A binder for this site on the bacterial endoribonuclease YbeY has to deal with mixed chemistry: arginines on a helix, glutamates and aromatic rings on strands, and a loop crowded with aspartates.

Target sequence: MKIVMNFAQNVGGKPDLESIVSKVKDVASSMAPRDGVIELNLVGKRRMTYLNKEYKGRRGAAEILTFDYSESDDDLDYQRDGQTLGEIYIYYGKIARSADRLGISRKAYLLRIIVHGLCHLQGYGHGDEIQARKMEEVEKRLLSPILKKEEMAVLFG

Starting 66-residue minibinder: MISPEEFRLLSLREGAELFKKRIEEALAAGKSEEEIERELEELASKYERAEKMKPLARAVLRKILQ

The two are predicted to dock like this:
Amino acid sequence: MKIVMNFAQNVGGKPDLESIVSKVKDVASSMAPRDGVIELNLVGKRRMTYLNKEYKGRRGAAEILTFDYSESDDDLDYQRDGQTLGEIYIYYGKIARSADRLGISRKAYLLRIIVHGLCHLQGYGHGDEIQARKMEEVEKRLLSPILKKEEMAVLFG
Amino acid sequence: MISPEEFRLLSLREGAELFKKRIEEALAAGKSEEEIERELEELASKYERAEKMKPLARAVLRKILQ
């Protein structure tokens, strides 16, 4: 599985991109292998507000939104070879504010949100209680090598 | 609502929806398949990830015409 990262000019703050790219590569290498590409896009407030309204029917900018293309969908079937498995859209500005409220580093919270999106596209869900606990266990396993113990306690405690 | 055309980076979902709309408009205007292909190539080139947008546009056209 290949992760391609794209960054809009104004994402609502100044994330440590070099460190985030490095940590995302570490996470991807420890996930189950899949053929295909995941596009990870950090976007601005305006872009996320549009996506959130258009595809989720919600007001304002979300922290994250995912498109899953790995199953047969009406307009994307033909892209199987080298295909995009999914797209993750992240609004850093809201993530930074959430991290501040939680009292953890913005990088730690951003990594948690990225891992959440990646697990979602790996076929994990949270439609019922069993699936939600299984997904959380995978998130903890992927994050524990790269976050501090107190950060893990805040996120999952 | 607001068109995705104001953004330089489109999702594949948005791209497909955009191309479908343009194809339907072009067919309603009586344009030939070759004319539609040229217009889609030009449109797809306006966005980031043109290497993905161009094949996507062609696939949407094939699906509509079959």

All structures and outcomes here came from computational prediction, not measurement. At the start, the binder's opening loop lay against the target's Arg46, Arg47 and Tyr50. Its first helix met the target's Tyr55 and Tyr69, and its third reached Tyr78. Each round mutated the parent sequence, meaning the best design so far.

## Round 1: Positions 16 and 59

Mutating alanine 16 to asparagine and alanine 59 to isoleucine strongly destabilized the predicted complex. The alanines had rested against the target's Asp75 and Tyr78, respectively. The variant could not be placed reliably, leaving the cause unclear.

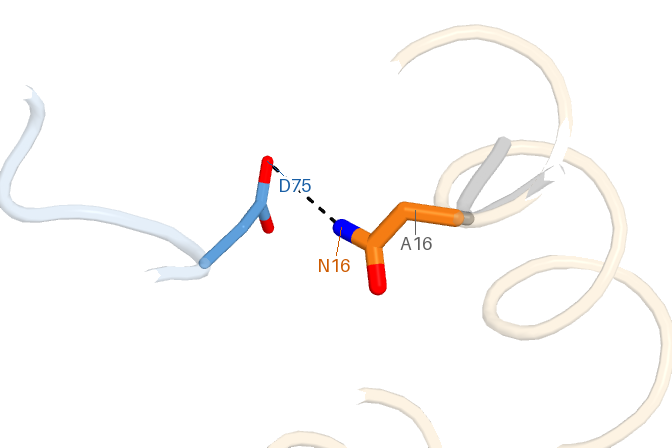
Alanine 16 to asparagine near Asp75, with the old side chain gray, the new one orange and target residues blue. Dashes in these pictures mark polar contacts in a single prediction; only those that persist from model to model count as bonds in the text.

## Round 2: Position 14

With glutamate 14 changed to tryptophan, the target was predicted to be held far more weakly. The glutamate had formed a salt bridge with the target's Arg47 and touched Tyr55. No dependable arrangement emerged, plausibly because a bulky neutral ring could not replace that charge pair.

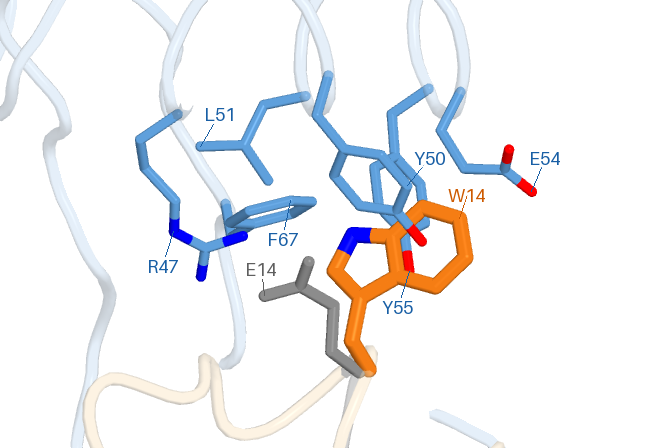
Glutamate 14 to tryptophan, overlaid on the parent's pose near target Arg47 and Tyr55.

## Round 3: Position 56

Leucine 56 to lysine was highly unfavorable for predicted binding. The leucine had leaned on the target's Tyr78, and the variant found no convincing position. A charged side chain was probably a poor substitute in this hydrophobic contact.

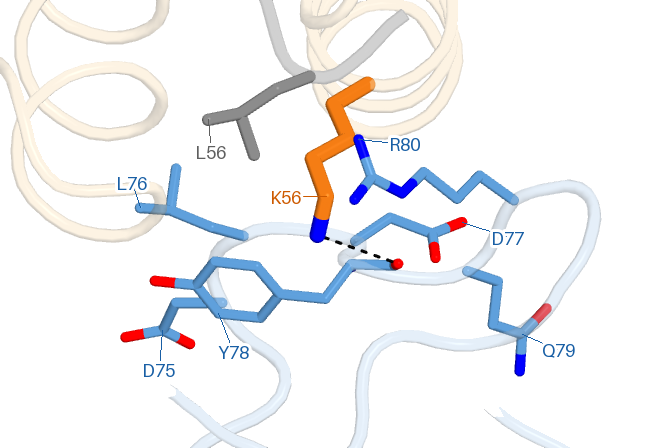
Leucine 56 to lysine beside target Leu76, Asp77 and Tyr78.

## Round 4: Position 49

Arginine 49 to tyrosine, placed in the parent sequence, shifted predicted binding sharply for the worse. The arginine had made salt bridges to the target's Glu39 and Glu87. Neutral tyrosine cannot do that, which may explain why the binder's placement became uncertain.

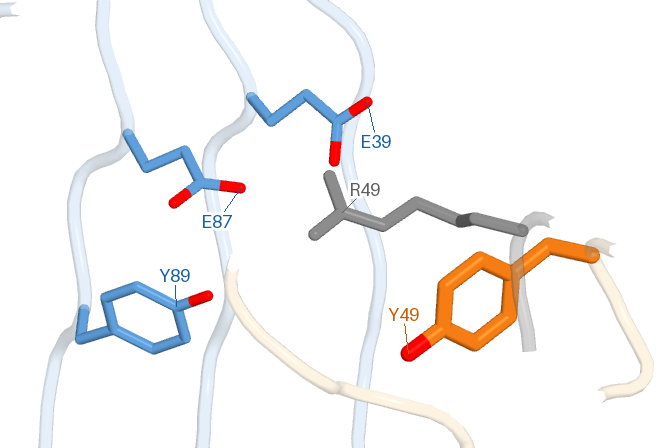
Arginine 49 to tyrosine near target Glu39, Glu87 and Tyr89.

## Round 5: Positions 6, 7 and 13

Glutamate 6 to tryptophan, phenylalanine 7 to glutamate and arginine 13 to leucine together greatly destabilized the modelled complex. The original glutamate had paired with target Arg46, the phenylalanine had covered Arg47 and Tyr50, and the arginine had lain along Tyr55 and Phe67. No reliable structure resulted, and the effects could not be separated.

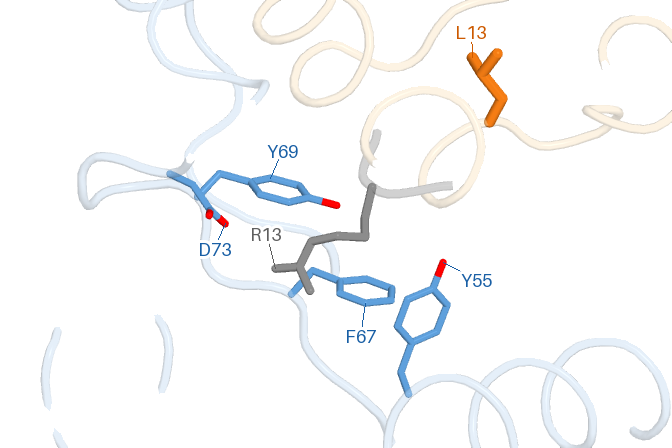
Arginine 13 to leucine, overlaid on the parent's pose near target Tyr55, Phe67 and Tyr69.

## Round 6: Positions 10, 16 and 59

With leucine 10 to isoleucine, alanine 16 to valine and alanine 59 to methionine, a tighter hold was predicted. Binder Val16 met the target's Leu76 and Tyr78 instead of Asp75, while Met59 reached target Leu76 and Asp77. Position 10 stayed peripheral. Better hydrophobic coverage of the target's loop may have helped, and all three mutations were kept.

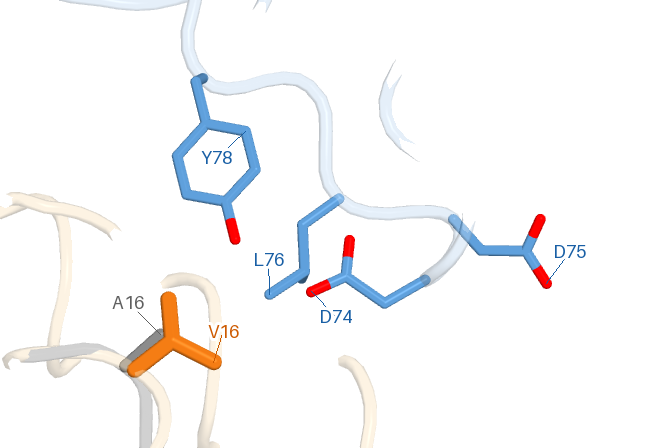
Alanine 16 to valine near target Asp75, Leu76 and Tyr78.

## Round 7: Positions 3, 9 and 16

Combining serine 3 to aspartate, leucine 9 to phenylalanine and valine 16 to tyrosine was very unfavorable for computed binding. Position 3 remained off the interface. Binder positions 9 and 11 lost backbone hydrogen bonds to target Tyr89, and the new tyrosine traded target Tyr78 for Asp75. The larger rings may have disturbed the fit.

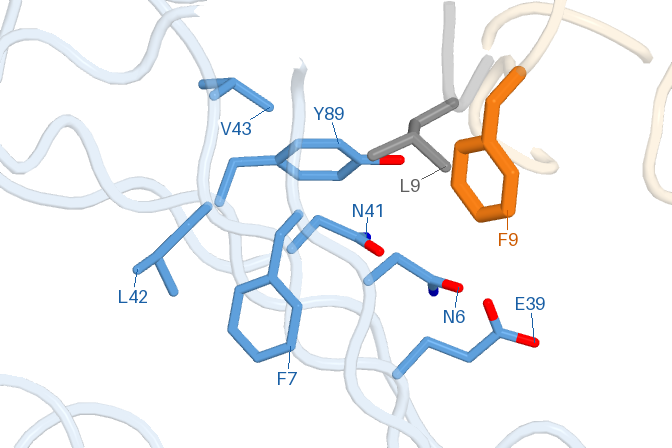
Leucine 9 to phenylalanine near target Asn6, Asn41 and Tyr89.

## Round 8: Position 48

Glutamate 48 to glutamine shifted predicted binding favorably and joined the parent sequence. The glutamate had no lasting target partner, whereas glutamine hydrogen-bonded to the backbone of the target's Phe7. An amide can donate a hydrogen bond where a carboxylate cannot, a likely advantage, although nearby contacts also rearranged.

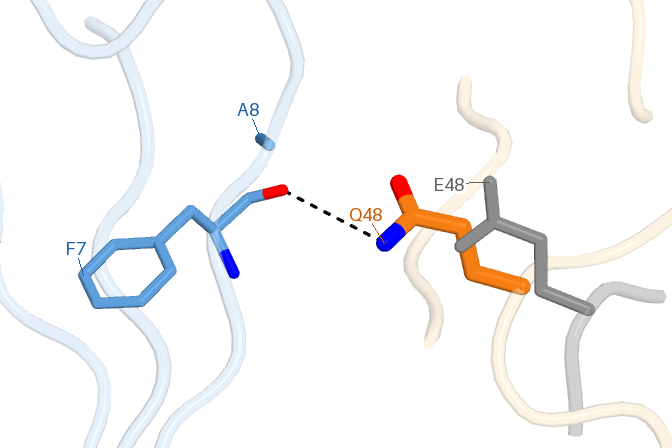
Glutamate 48 to glutamine beside target Phe7 and Ala8.

## Round 9: Position 6

Glutamate 6 to tryptophan, now alone, destabilized the predicted complex. Both side chains only grazed the target's Arg46, so contacts explained little. Lost charge attraction was one possibility.

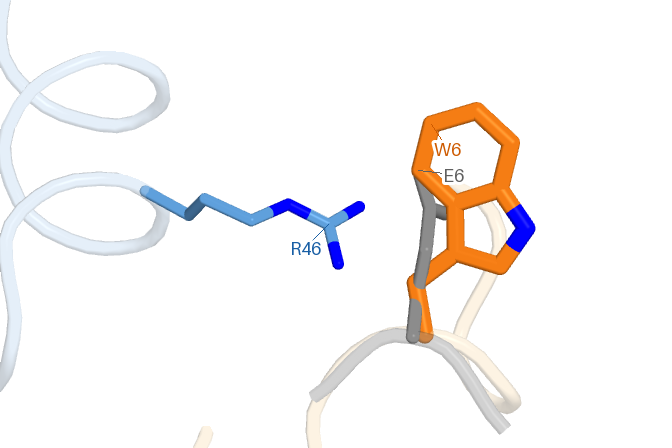
Glutamate 6 to tryptophan beside target Arg46.

## Round 10: Positions 7 and 16

After phenylalanine 7 to leucine and valine 16 to glutamate, the target was expected to be held more weakly. Leucine lost the ring's packing against target Arg46, Arg47 and Tyr50. Glutamate merely brushed target Tyr78, giving up valine's hydrophobic contacts and bringing negative charge to an acidic loop. Either could have been responsible.

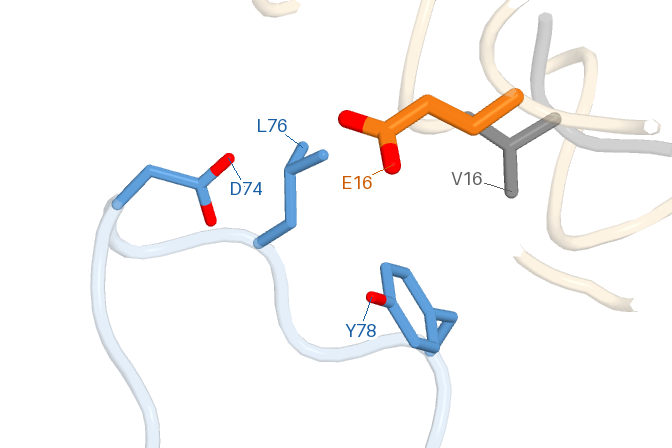
Valine 16 to glutamate near target Asp74, Leu76 and Tyr78.

## Round 11: Positions 9, 13 and 16

Leucine 9 to asparagine, arginine 13 to threonine and valine 16 to alanine were together highly unfavorable for modelled binding. On the target, the leucine had contacted Asn6, Ala8 and Asn41, the arginine Tyr55, Phe67 and Tyr69, and the valine Leu76 and Tyr78. Removing so much packing surface may be why no trustworthy complex emerged.

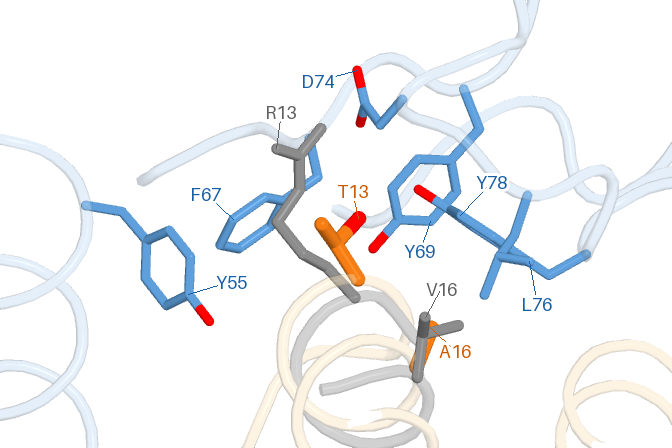
Arginine 13 to threonine and valine 16 to alanine, overlaid on the parent's pose near target Tyr55, Phe67, Leu76 and Tyr78.

## Round 12: Positions 2, 7 and 55

Introducing isoleucine 2 to glutamate, phenylalanine 7 to methionine and proline 55 to lysine shifted predicted binding unfavorably. Methionine kept the ring's partners and lysine only skimmed target Gly82, but position 2 let go of target Tyr50. Hydrogen bonds to target Tyr55 and Tyr69 also vanished, so no single cause was established.

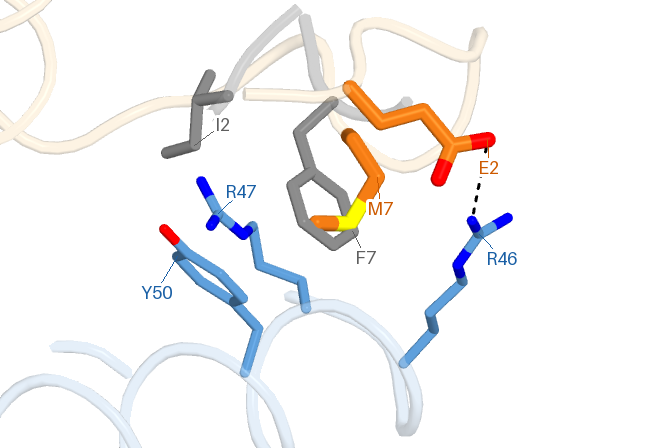
Phenylalanine 7 to methionine and isoleucine 2 to glutamate near target Arg46, Arg47 and Tyr50.

## Round 13: Position 17

Glutamate 17 to leucine destabilized the computed complex. The nonpolar leucine could not keep glutamate's hydrogen bond to target Tyr55, and the backbone hydrogen bond between binder Arg13 and target Tyr69 went too. Losing them with nothing in return may explain the decline.

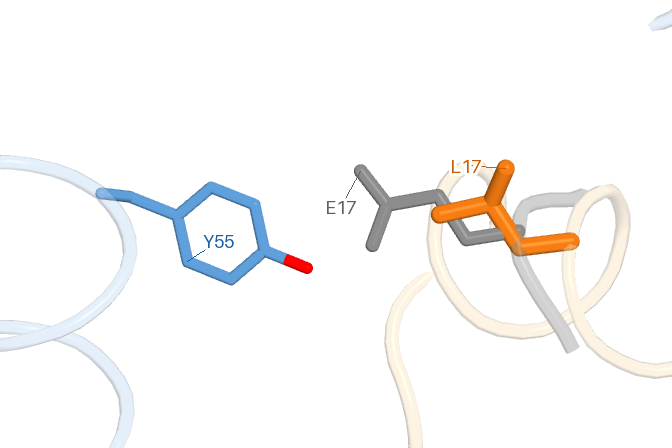
Glutamate 17 to leucine beside target Tyr55.

## Round 14: Position 11

With serine 11 changed to threonine, the target was predicted to be held more tightly, and the mutation was carried forward. Threonine kept serine's contacts with target Tyr89 and added packing against Phe67, presumably through its extra methyl group. Binder Ile10 and Arg49 gained hydrogen bonds to that tyrosine, apparently helping to offset the loss of the same bonds as in round 13.

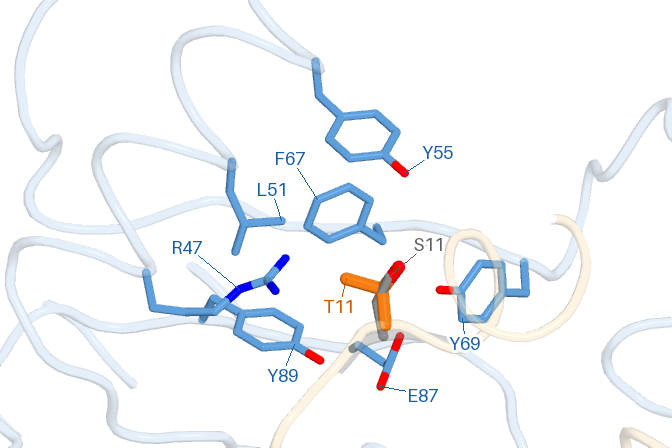
Serine 11 to threonine near target Phe67 and Tyr89.

## Round 15: Positions 16 and 52

Valine 16 to alanine with lysine 52 to proline was strongly unfavorable for predicted binding. Alanine scarcely reached valine's target partners, Leu76 and Tyr78. Proline gave up lysine's salt bridge to target Glu39 and hydrogen bond to Thr84, and may also have strained the binder's third helix.

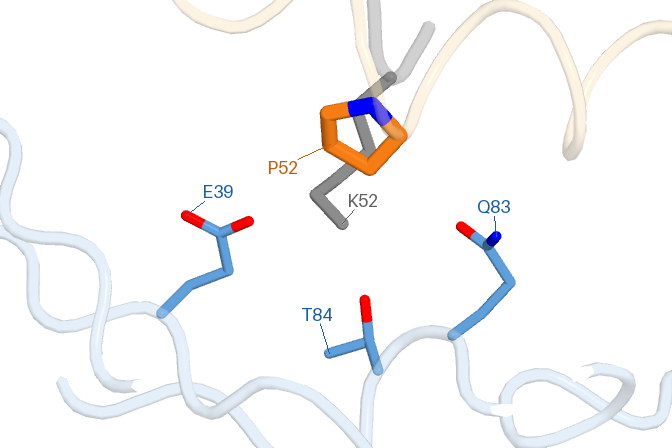
Lysine 52 to proline near target Glu39, Gln83 and Thr84.

## Round 16: Positions 16 and 55

Valine 16 to alanine and proline 55 to alanine shifted modelled binding favorably, and both were kept. Position 16 again loosened its contacts and position 55 made no steady ones, but binder Leu56 settled against target Tyr78. Removing proline may have let the helix adjust. The result also pointed to Pro52 as the likelier problem in the previous binder.

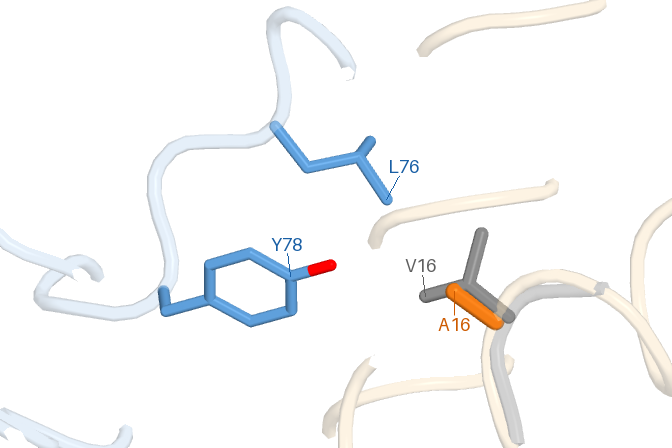
Valine 16 to alanine beside target Leu76 and Tyr78.

## Round 17: Positions 9, 12 and 49

Leucine 9 to isoleucine, leucine 12 to serine and arginine 49 to lysine severely destabilized the predicted complex. Isoleucine lost touch with target Asn6. Serine added a hydrogen bond to target Glu87 but surrendered packing against Tyr78 and Thr84. Lysine still paired with target Glu39 but missed Glu87 and Tyr89, perhaps for lack of arginine's broad charged group. Each could have contributed.

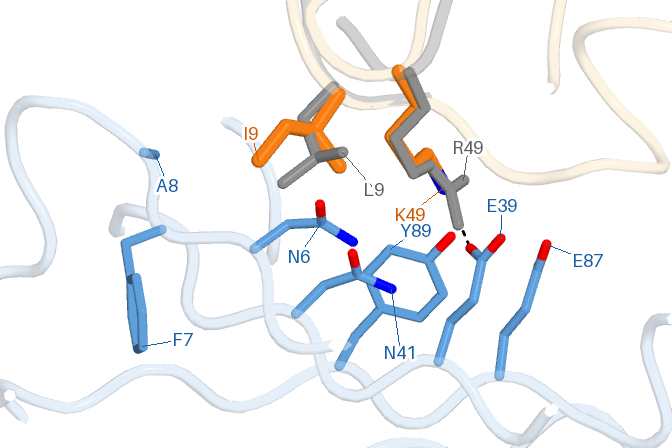
Leucine 9 to isoleucine and arginine 49 to lysine near target Asn6, Glu39, Glu87 and Tyr89.

## Round 18: Position 10

Changing isoleucine 10 to lysine gave a much weaker predicted hold. The isoleucine had made a backbone hydrogen bond to target Tyr89, which lysine could in principle retain. Repulsion from the target's nearby Arg47 was conceivable, but the variant's placement was too uncertain to tell.

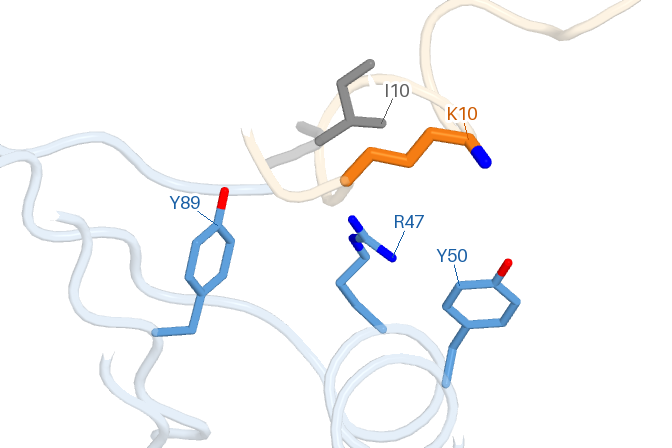
Isoleucine 10 to lysine, overlaid on the parent's pose near target Arg47, Tyr50 and Tyr89.

## Round 19: Positions 6, 10 and 63

Glutamate 6 to serine, isoleucine 10 to phenylalanine and lysine 63 to arginine were jointly very unfavorable for computed binding. The original residues had engaged target Arg46, Tyr89 and Leu76, respectively. Serine cannot form glutamate's salt bridge and phenylalanine might have crowded the loop, but there was no reliable structure to check.

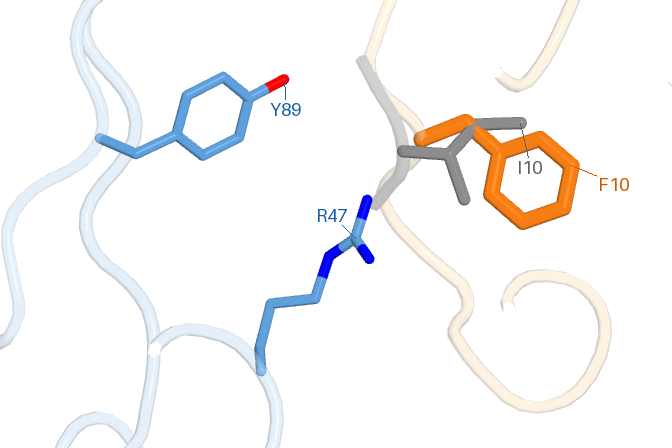
Isoleucine 10 to phenylalanine near target Arg47 and Tyr89.

## What the predictions favored

The best design came from round 16 and was predicted to bind far better than the start. It carried Ile10, Thr11, Gln48, Ala55 and Met59, with position 16 back at alanine.

Final sequence: MISPEEFRLITLREGAELFKKRIEEALAAGKSEEEIERELEELASKYQRAEKMKALARMVLRKILQ

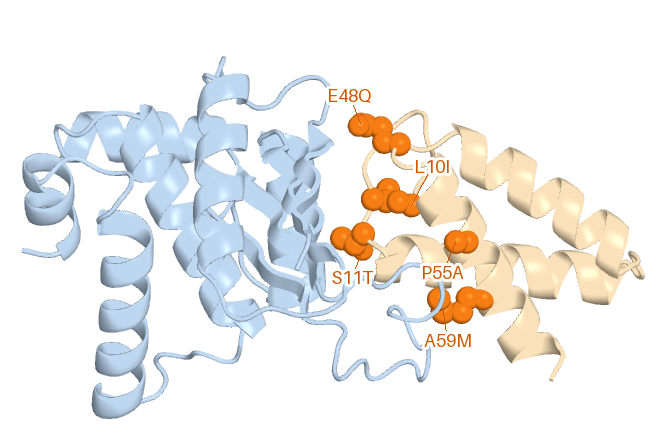
The final complex, with the target pale blue, the binder pale orange and side chains that differ from the start as orange spheres.

The predictions favored matched charges: binder Glu6 and Glu14 facing the target's Arg46 and Arg47, and binder Arg49 and Lys52 facing its Glu39 and Glu87 patch. Neutral glutamine at 48 suited the target's backbone.

They also favored nonpolar packing, with binder Ile2 and Phe7 on target Tyr50, and binder Leu12, Leu56 and Met59 around target Tyr78. Binder residues 9 to 12 supplied backbone hydrogen bonds, with threonine preferred to serine at 11, while binder Arg13 lay against the target's aromatic rings. Small nonpolar residues fitted at 16.

The clearest things to avoid were lysine at 10 or 56, aromatic replacements for the charges at 6, 14 and 49, and leucine at 17. Proline at 52, serine at 12 and polar or bulky residues at 16 also looked unfavorable, though they were tried only alongside other mutations.